Target, a glyoxalase/bleomycin resistance protein/dioxygenase from Alphaproteobacteria: MKLEFHHINFVSEDVDRLHDFYTQVLGLDDIPIQSFPRPNATNSSGYDGKIRFATDGKMQMHLATKDLTVAFKNGEVINPIEKGHIAFKTDDIAAFMVLLDNKGIPYSDYGTAFAKEWHQVFFHDPEGNVIEVHQSVG

Starting binder, an antibody Fv: VH: EVKLVESGGGLVKPGGSLKLSCTASGIDLSENSMSWVRQIPEKRLEWVASITRSGYAYYPDSVKGRFTISRDNVRNILYLQMSSLRSEDTALYYCARGTFFDYWGQGTLVTVSS VL: DIVMTQAAFSNPVTLGTSASISCRSTKSVLYGKIDKYVYWYLQKPGQSPQLLIYQTSYRFSGVPDRFSSSGSGTDFTLRISRVEAEDVGVYYCAQNLNKLSTFGGGTKLEIK

Backbone model:
Amino acid sequence: MKLEFHHINFVSEDVDRLHDFYTQVLGLDDIPIQSFPRPNATNSSGYDGKIRFATDGKMQMHLATKDLTVAFKNGEVINPIEKGHIAFKTDDIAAFMVLLDNKGIPYSDYGTAFAKEWHQVFFHDPEGNVIEVHQSVG
Amino acid sequence: EVKLVESGGGLVKPGGSLKLSCTASGIDLSENSMSWVRQIPEKRLEWVASITRSGYAYYPDSVKGRFTISRDNVRNILYLQMSSLRSEDTALYYCARGTFFDYWGQGTLVTVSS
Amino acid sequence: DIVMTQAAFSNPVTLGTSASISCRSTKSVLYGKIDKYVYWYLQKPGQSPQLLIYQTSYRFSGVPDRFSSSGSGTDFTLRISRVEAEDVGVYYCAQNLNKLSTFGGGTKLEIK
Repeated sequence: MKLEFHHINFVSEDVDRLHDFYTQVLGLDDIPIQSFPRPNATNSSGYDGKIRFATDGKMQMHLATKDLTVAFKNGEVINPIEKGHIAFKTDDIAAFMVLLDNKGIPYSDYGTAFAKEWHQVFFHDPEGNVIEVHQSVG
Repeated sequence: EVKLVESGGGLVKPGGSLKLSCTASGIDLSENSMSWVRQIPEKRLEWVASITRSGYAYYPDSVKGRFTISRDNVRNILYLQMSSLRSEDTALYYCARGTFFDYWGQGTLVTVSS
Repeated sequence: DIVMTQAAFSNPVTLGTSASISCRSTKSVLYGKIDKYVYWYLQKPGQSPQLLIYQTSYRFSGVPDRFSSSGSGTDFTLRISRVEAEDVGVYYCAQNLNKLSTFGGGTKLEIK
């Protein structure tokens, strides 16, 4: 299994203002919202907050409105949209979850609850930073 | 409103088998981790099985190899297949959502006795 | 396995006063600095358990603010200010650090 950096998620009170900062000051390019389709969550289990995207062509920024309820709504411990997170992409999410289990690292498996095309898993480093690992599906 | 309704409990002899069902409404089992928790009457609670939204099942050593959790996402039903039952498996069996059990059913009683 | 230990009975309390219920674990219920793996439940007579506190310190939806929790590592406390008659029941702590949930034996709250 191989891991590579994919994105950083920052949480914001004003996503448009933050997006303007990164695009205007740091010169990042906008990524259209339509590039990241979200599932329709009839049971309120997904994330329905505002999110904007930017990139330098290699790594992405995901700028999202804080949502303190998302872990609770999904029956999970780790909230990836409370303080933000850094994300990696893998070609084998199942093997990665086995690795976490073997090392005794607690994790939250959100499946495709946030993104139709990604199986996402979240965990903490020992300092409490939130890390995402996902695999493209579908 | 989330509602979980267990059924399939009853009297069974040691060594026997029983399959419990939990019908869920107000949540989609394909989007939720689900668990079974049992309670020996007026005594402790014991977690006995969970299945993640991705379909991974896990169990404590006390039931591993004898119990199997599964689900039917189309009918929105959670199952617990129990085999090689012992007298110490006598309990009220609850269906619960998630791994921290924020919604519970009413329970279904399993009695293992000769 | 992580064993959660509770006294079987609380000290009896007068209505309107505070009660504390203690829970101890045989191992630290932490991953690094993360302290979000302890839960508290109330089982009222004749009812299923109900979640009171999730992720160590957060009140579940609809739980009155007179319930609070504290603790870290191996020692955890549920506090009930202004105890009411409806608070009678058995209180359980639980942990789920590595998916292998274990419950305390329960503490029965008694009213004088």

The target's site includes helical F72–N74 and loop G75–V77, helical M97 and D101, loop G104–Y107, and strand residues D109, H119 and H124. Loops bearing S44, S45, P126 and E127 complete it. Numbering runs sequentially along each chain, not by an antibody scheme. All structures and binding effects are a prediction model's guesses, not measurements. Each variant is made from, and compared with, the baseline, the best design so far.

Problem: Heavy-chain E31 in CDR-H1 hydrogen-bonds to target S45. Should I expect E31D to leave binding intact, or change it?

Solution: Predicted binding is intact, and the baseline stays. The shorter aspartate only grazes S45, suggesting that this bond matters little.

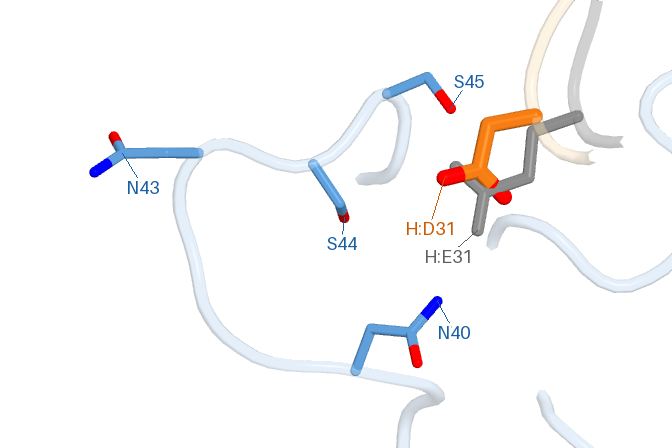
Heavy-chain E31D near target S44 and S45, with the old side chain gray, the new one orange and target residues blue. The close-ups each come from a single predicted structure, whose polar contacts are dashed; the description keeps to bonds found in a majority of the models.

Problem: Heavy-chain R97 in CDR-H3 hydrogen-bonds to the backbone of target F72 and K73, while light-chain L97 in CDR-L3 grazes P106. Are heavy-chain R97N and light-chain L97F tolerated without loss of affinity?

Solution: Yes, predicted affinity is about unchanged, and neither is kept. Asparagine makes no steady contact, but phenylalanine packs against target P106, so a loss and a gain may cancel.

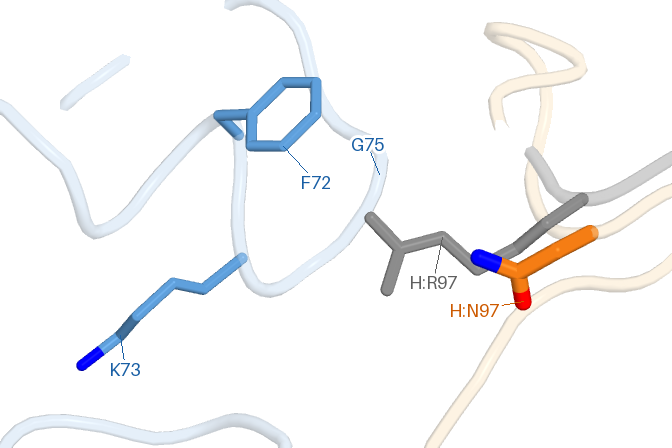
Heavy-chain R97N with target F72, K73 and G75.

Problem: Heavy-chain G98 in CDR-H3 lightly brushes target G75. Is the G98A version a better binder than the baseline?

Solution: Yes, it is predicted to be better and becomes the baseline. The added methyl rests against target G75, whose lack of a side chain allows close approach. Alanine may also stiffen the binder's loop.

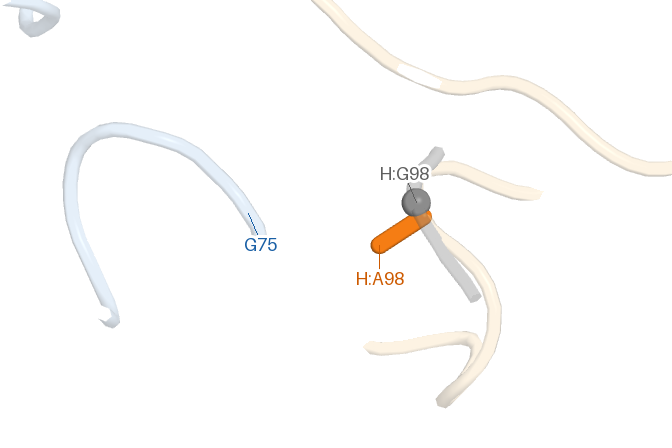
Heavy-chain G98A with target G75.

Problem: Heavy-chain D28 in CDR-H1 has no steady contact, heavy-chain Y56 in CDR-H2 lies against target M97, and light-chain I34 in CDR-L1 against H124 and G128. Should D28E, Y56L and I34T together change binding?

Solution: Modelled binding stays about level, and the baseline stands. Glutamate remains unengaged, threonine keeps only target H124, and leucine still covers M97. That methionine may need only a hydrophobic partner with enough reach.

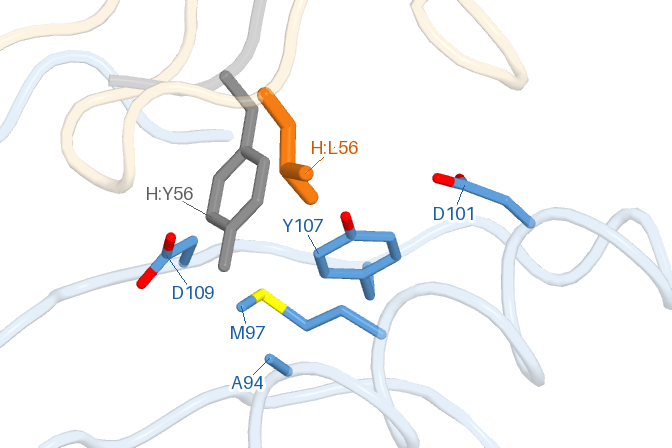
Heavy-chain Y56L with target M97, D101 and Y107.

Problem: Heavy-chain A98 rests on target G75. Light-chain K33 in CDR-L1 makes a salt bridge with target E127 and a backbone hydrogen bond with P126. Are A98G and K33G tolerated?

Solution: No, predicted affinity is lost, and both are discarded. The heavy-chain glycine merely brushes G75, and the light-chain glycine loses lysine's contacts. Undoing the helpful alanine probably contributes, leaving the lysine's share uncertain.

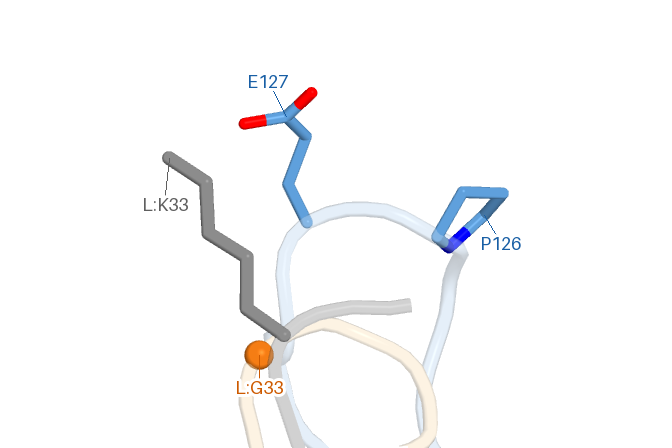
Light-chain K33G with target P126 and E127.

Problem: Heavy-chain A57 in CDR-H2 has no steady contact, and heavy-chain F100 in CDR-H3 lies against target G75 and E76. Light-chain N98 in CDR-L3 touches target G104 and hydrogen-bonds to its backbone. Do A57T, F100Y and N98L make a better binder?

Solution: Yes, the prediction improves, and all enter the baseline. Tyrosine adds contact with target V77 and a hydrogen bond to the E76 backbone. Leucine trades its predecessor's hydrogen bond for nonpolar packing on P106, still touching G104, while threonine stays unengaged. Either new fit could explain the gain.

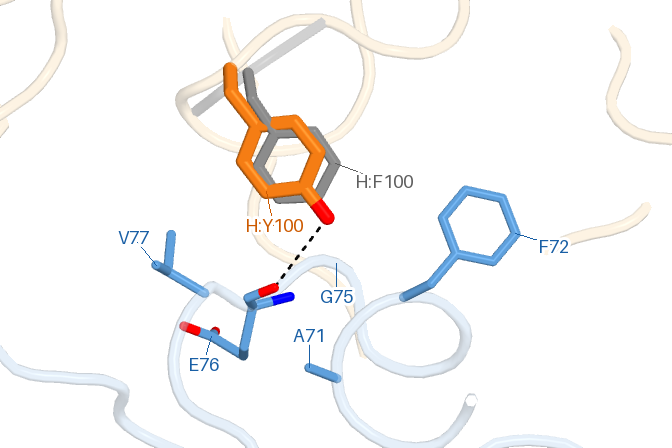
Heavy-chain F100Y with target G75, E76 and V77.

Problem: Heavy-chain S33 in CDR-H1 grazes target E76, and heavy-chain Y58 in CDR-H2 grazes D101 and Y107. Should I expect S33N and Y58F to change binding?

Solution: Yes, for the better in the model, and both are carried forward. The longer asparagine donates a hydrogen bond to acidic target E76, while phenylalanine has no steady contact. The new bond is a plausible cause, though it is not tested alone.

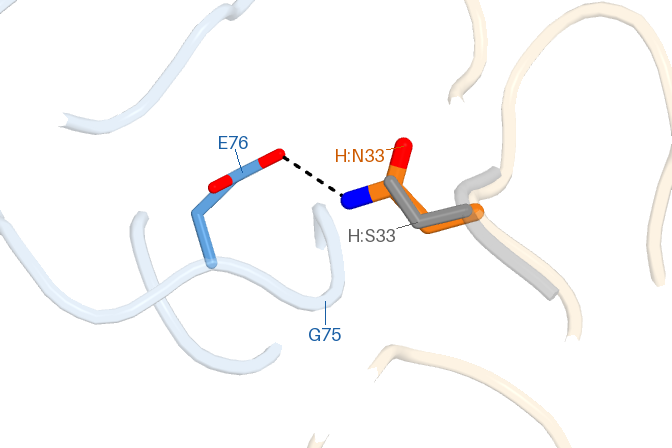
Heavy-chain S33N with target G75 and E76.

Problem: Light-chain G32 in CDR-L1 only skims target P126. Is G32A tolerated without loss of affinity?

Solution: Yes, computed affinity is about unchanged, and the baseline stays. Alanine packs against target P126 and forms a backbone hydrogen bond with G128. Elsewhere, light-chain K99 loses its salt bridge to target D101, perhaps offsetting these gains.

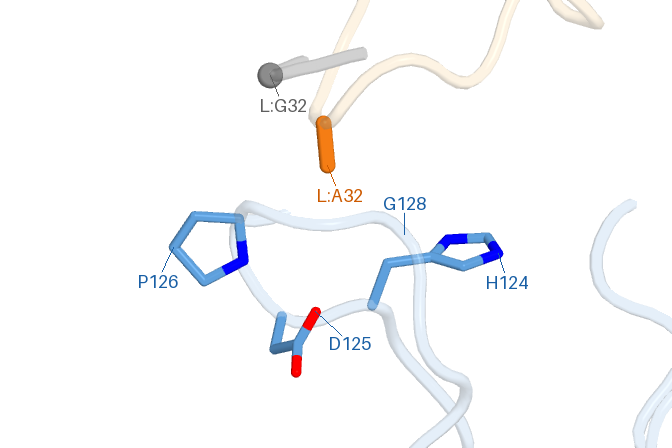
Light-chain G32A with target P126 and G128.

Problem: Heavy-chain E31 bonds to target S45, and heavy-chain T99 in CDR-H3 has no steady contact. Light-chain K99 in CDR-L3 salt-bridges target D101, and both packs against and hydrogen-bonds to Y107. Does combining E31D, T99V and K99H beat the baseline?

Solution: Yes, this is the better predicted binder and the new baseline. Histidine hydrogen-bonds to target D101 and lays its ring against Y107. Valine grazes G75 and V77, and aspartate rests on S45. E31D alone was neutral earlier, which points tentatively to the other mutations.

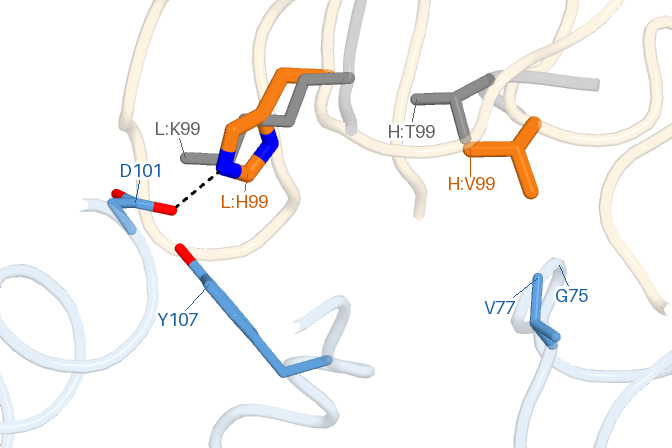
Light-chain K99H and heavy-chain T99V with target G75, V77, D101 and Y107.

Problem: Heavy-chain D28 now just brushes target S44. Should D28N leave binding intact, or change it?

Solution: Predicted binding is intact, and the mutation is not kept. Asparagine makes no steady contact, so the charge at this peripheral position seems unimportant.

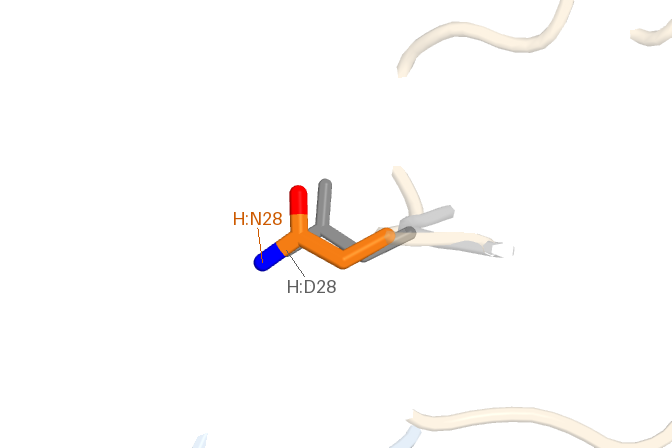
Heavy-chain D28N, with no target residue close enough to be drawn.

Problem: Light-chain H99 hydrogen-bonds to target D101 and lies against Y107. Is H99N tolerated?

Solution: No, predicted affinity falls sharply, and histidine stays. Asparagine holds neither partner. Since lysine and histidine each engaged both, this position probably needs a hydrogen-bond donor with enough reach and packing surface.

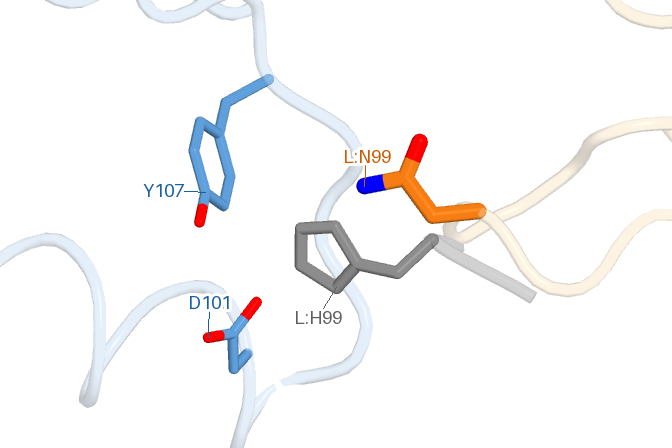
Light-chain H99N with target D101 and Y107.

Problem: Heavy-chain Y56 covers target M97, and light-chain K33 pairs with E127. Is the version with Y56V and K33F a better binder?

Solution: No, it is predicted to be far poorer and is dropped. Valine, shorter than the leucine tolerated earlier, loses target M97. Phenylalanine cannot form the salt bridge and only skims P126. Either loss, or both, could be responsible.

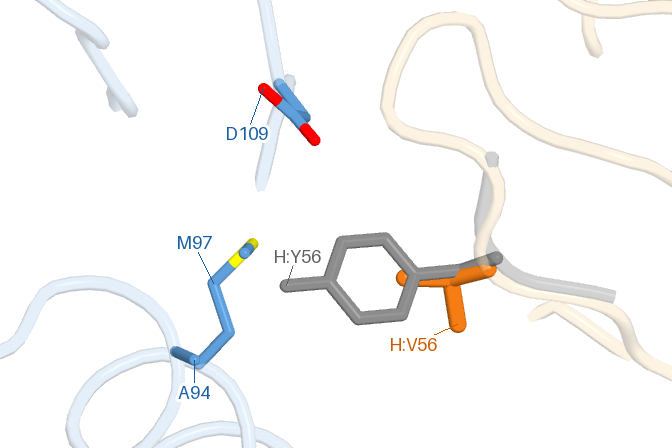
Heavy-chain Y56V with target A94, M97 and D109.

Problem: Heavy-chain Y56 covers target M97, heavy-chain R97 bonds to the F72 and K73 backbone, and light-chain framework Y54 lies against F72. Should heavy-chain Y56R and R97N with light-chain Y54F change binding?

Solution: Yes, for the worse in the model, so the baseline stands. Arginine keeps target M97 and adds a salt bridge to D101 and a hydrogen bond to Y107. Phenylalanine keeps F72, but asparagine lets go, and heavy-chain S54 loses its bond to target H119. These losses may outweigh the gains, although R97N appeared in a neutral variant earlier.

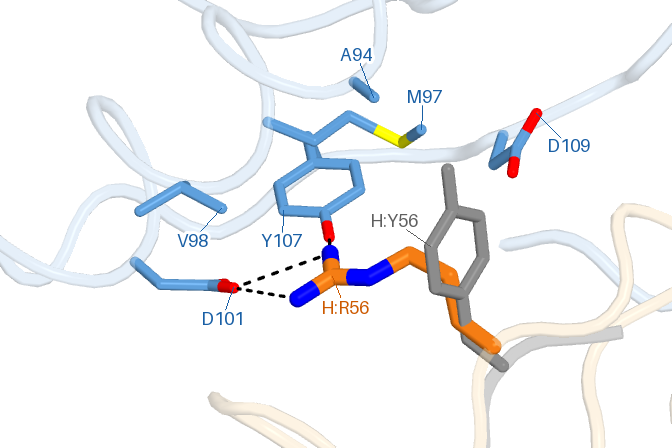
Heavy-chain Y56R with target M97, D101 and Y107.

Problem: Heavy-chain G26 in CDR-H1 has no steady target contact. Is G26N tolerated?

Solution: Yes, with expected affinity about unchanged, and the baseline stays. Asparagine is also unengaged, probably because this position lies outside the interface.

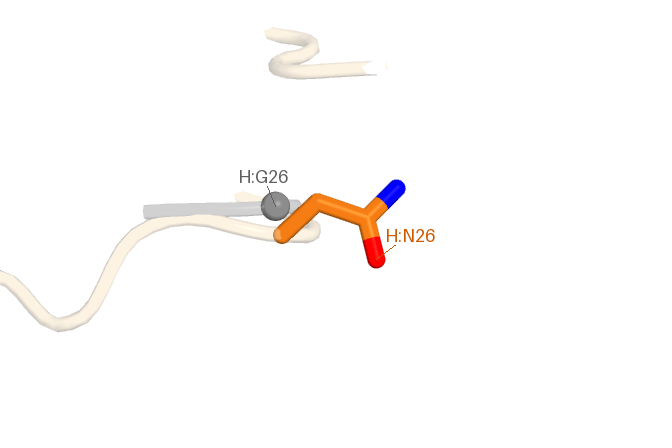
Heavy-chain G26N, with no target residue near enough to be drawn.

Problem: On the heavy chain, S54 in CDR-H2 hydrogen-bonds to target D109 and H119, and R97 to the F72 and K73 backbone. Heavy-chain Y100 lies across target F72, G75 and E76, bonding to the E76 backbone. Do S54A, R97K and Y100R make a better binder?

Solution: No, predicted binding is much poorer, and none is kept. Alanine, lacking a hydroxyl, loses serine's bonds, and lysine only brushes target G75. The new arginine touches F72 and bonds to its backbone but abandons G75 and E76. The damage may well be shared.

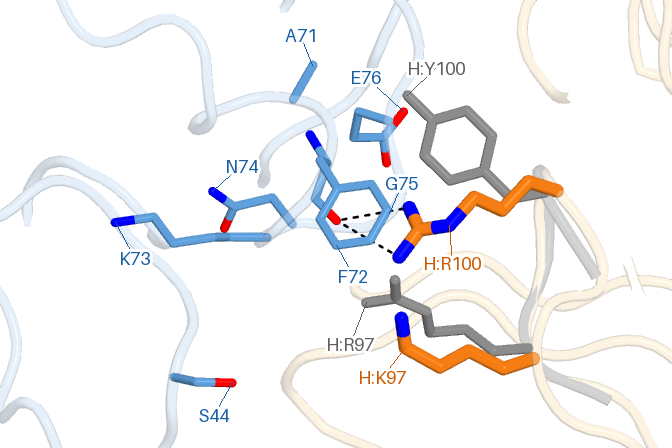
Heavy-chain Y100R and R97K with target F72, K73, G75 and E76.

Problem: Heavy-chain Y56 covers target M97, light-chain Y54 meets F72, and light-chain L98 sits on G104 and P106. Should Y56H, Y54R and L98F leave binding intact?

Solution: No, modelled binding is far worse, and the baseline stands. Histidine and phenylalanine keep their predecessors' partners, but arginine loses target F72, as does heavy-chain Y100. Disrupted aromatic packing around F72 is a likely cause, though no mutation here is isolated.

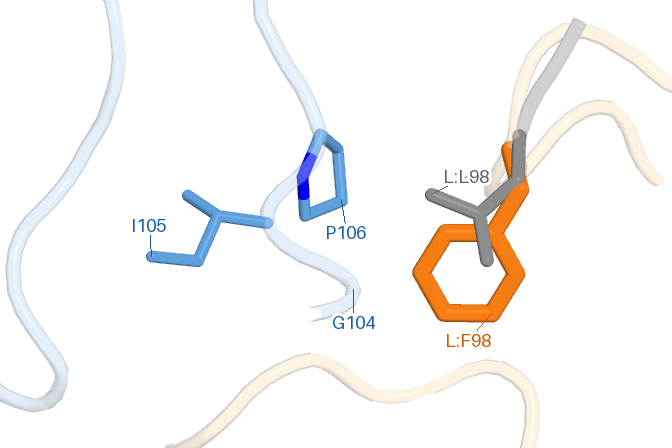
Light-chain L98F with target G104, I105 and P106.

The best design carries heavy-chain E31D, S33N, A57T, Y58F, G98A, T99V and F100Y, plus light-chain N98L and K99H. It is predicted to bind far better than the start, with a confidently modelled interface.

Final sequence: VH: EVKLVESGGGLVKPGGSLKLSCTASGIDLSDNNMSWVRQIPEKRLEWVASITRSGYTFYPDSVKGRFTISRDNVRNILYLQMSSLRSEDTALYYCARAVYFDYWGQGTLVTVSS VL: DIVMTQAAFSNPVTLGTSASISCRSTKSVLYGKIDKYVYWYLQKPGQSPQLLIYQTSYRFSGVPDRFSSSGSGTDFTLRISRVEAEDVGVYYCAQNLLHLSTFGGGTKLEIK

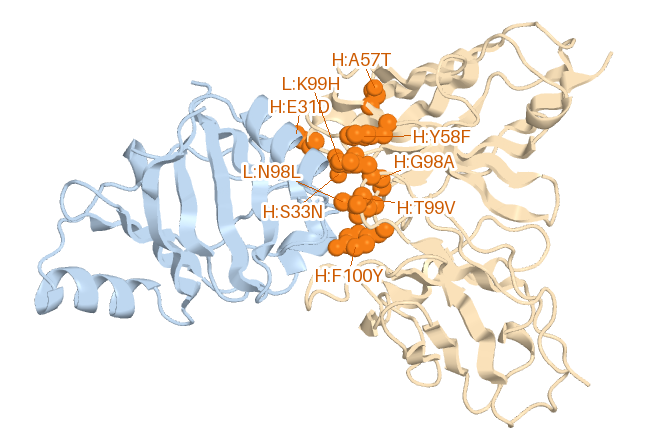
The whole final complex, with the target pale blue, the binder pale orange and side chains that differ from the start as orange spheres.

The predictions favor a binder that surrounds target F72 with aromatics, such as light-chain Y54 and F60 and heavy-chain Y100. They favor alanine over glycine at heavy-chain 98, near target G75, and hydrogen-bond donors toward E76, as from heavy-chain N33 and Y100. Target D101 and Y107 appear to want a donor that also packs, such as light-chain H99, while P106 suits nonpolar light-chain L98.

Less certainly, because they change only alongside other mutations, the predictions favor a long hydrophobic side chain at heavy-chain 56 for target M97, a hydroxyl at heavy-chain 54 for D109 and H119, and lysine at light-chain 33 for E127. Heavy-chain 26, 28 and 31 tolerate the changes tried. The clearest thing to avoid is asparagine at light-chain 99, followed by combinations that strip aromatic packing from F72 or remove these polar partners.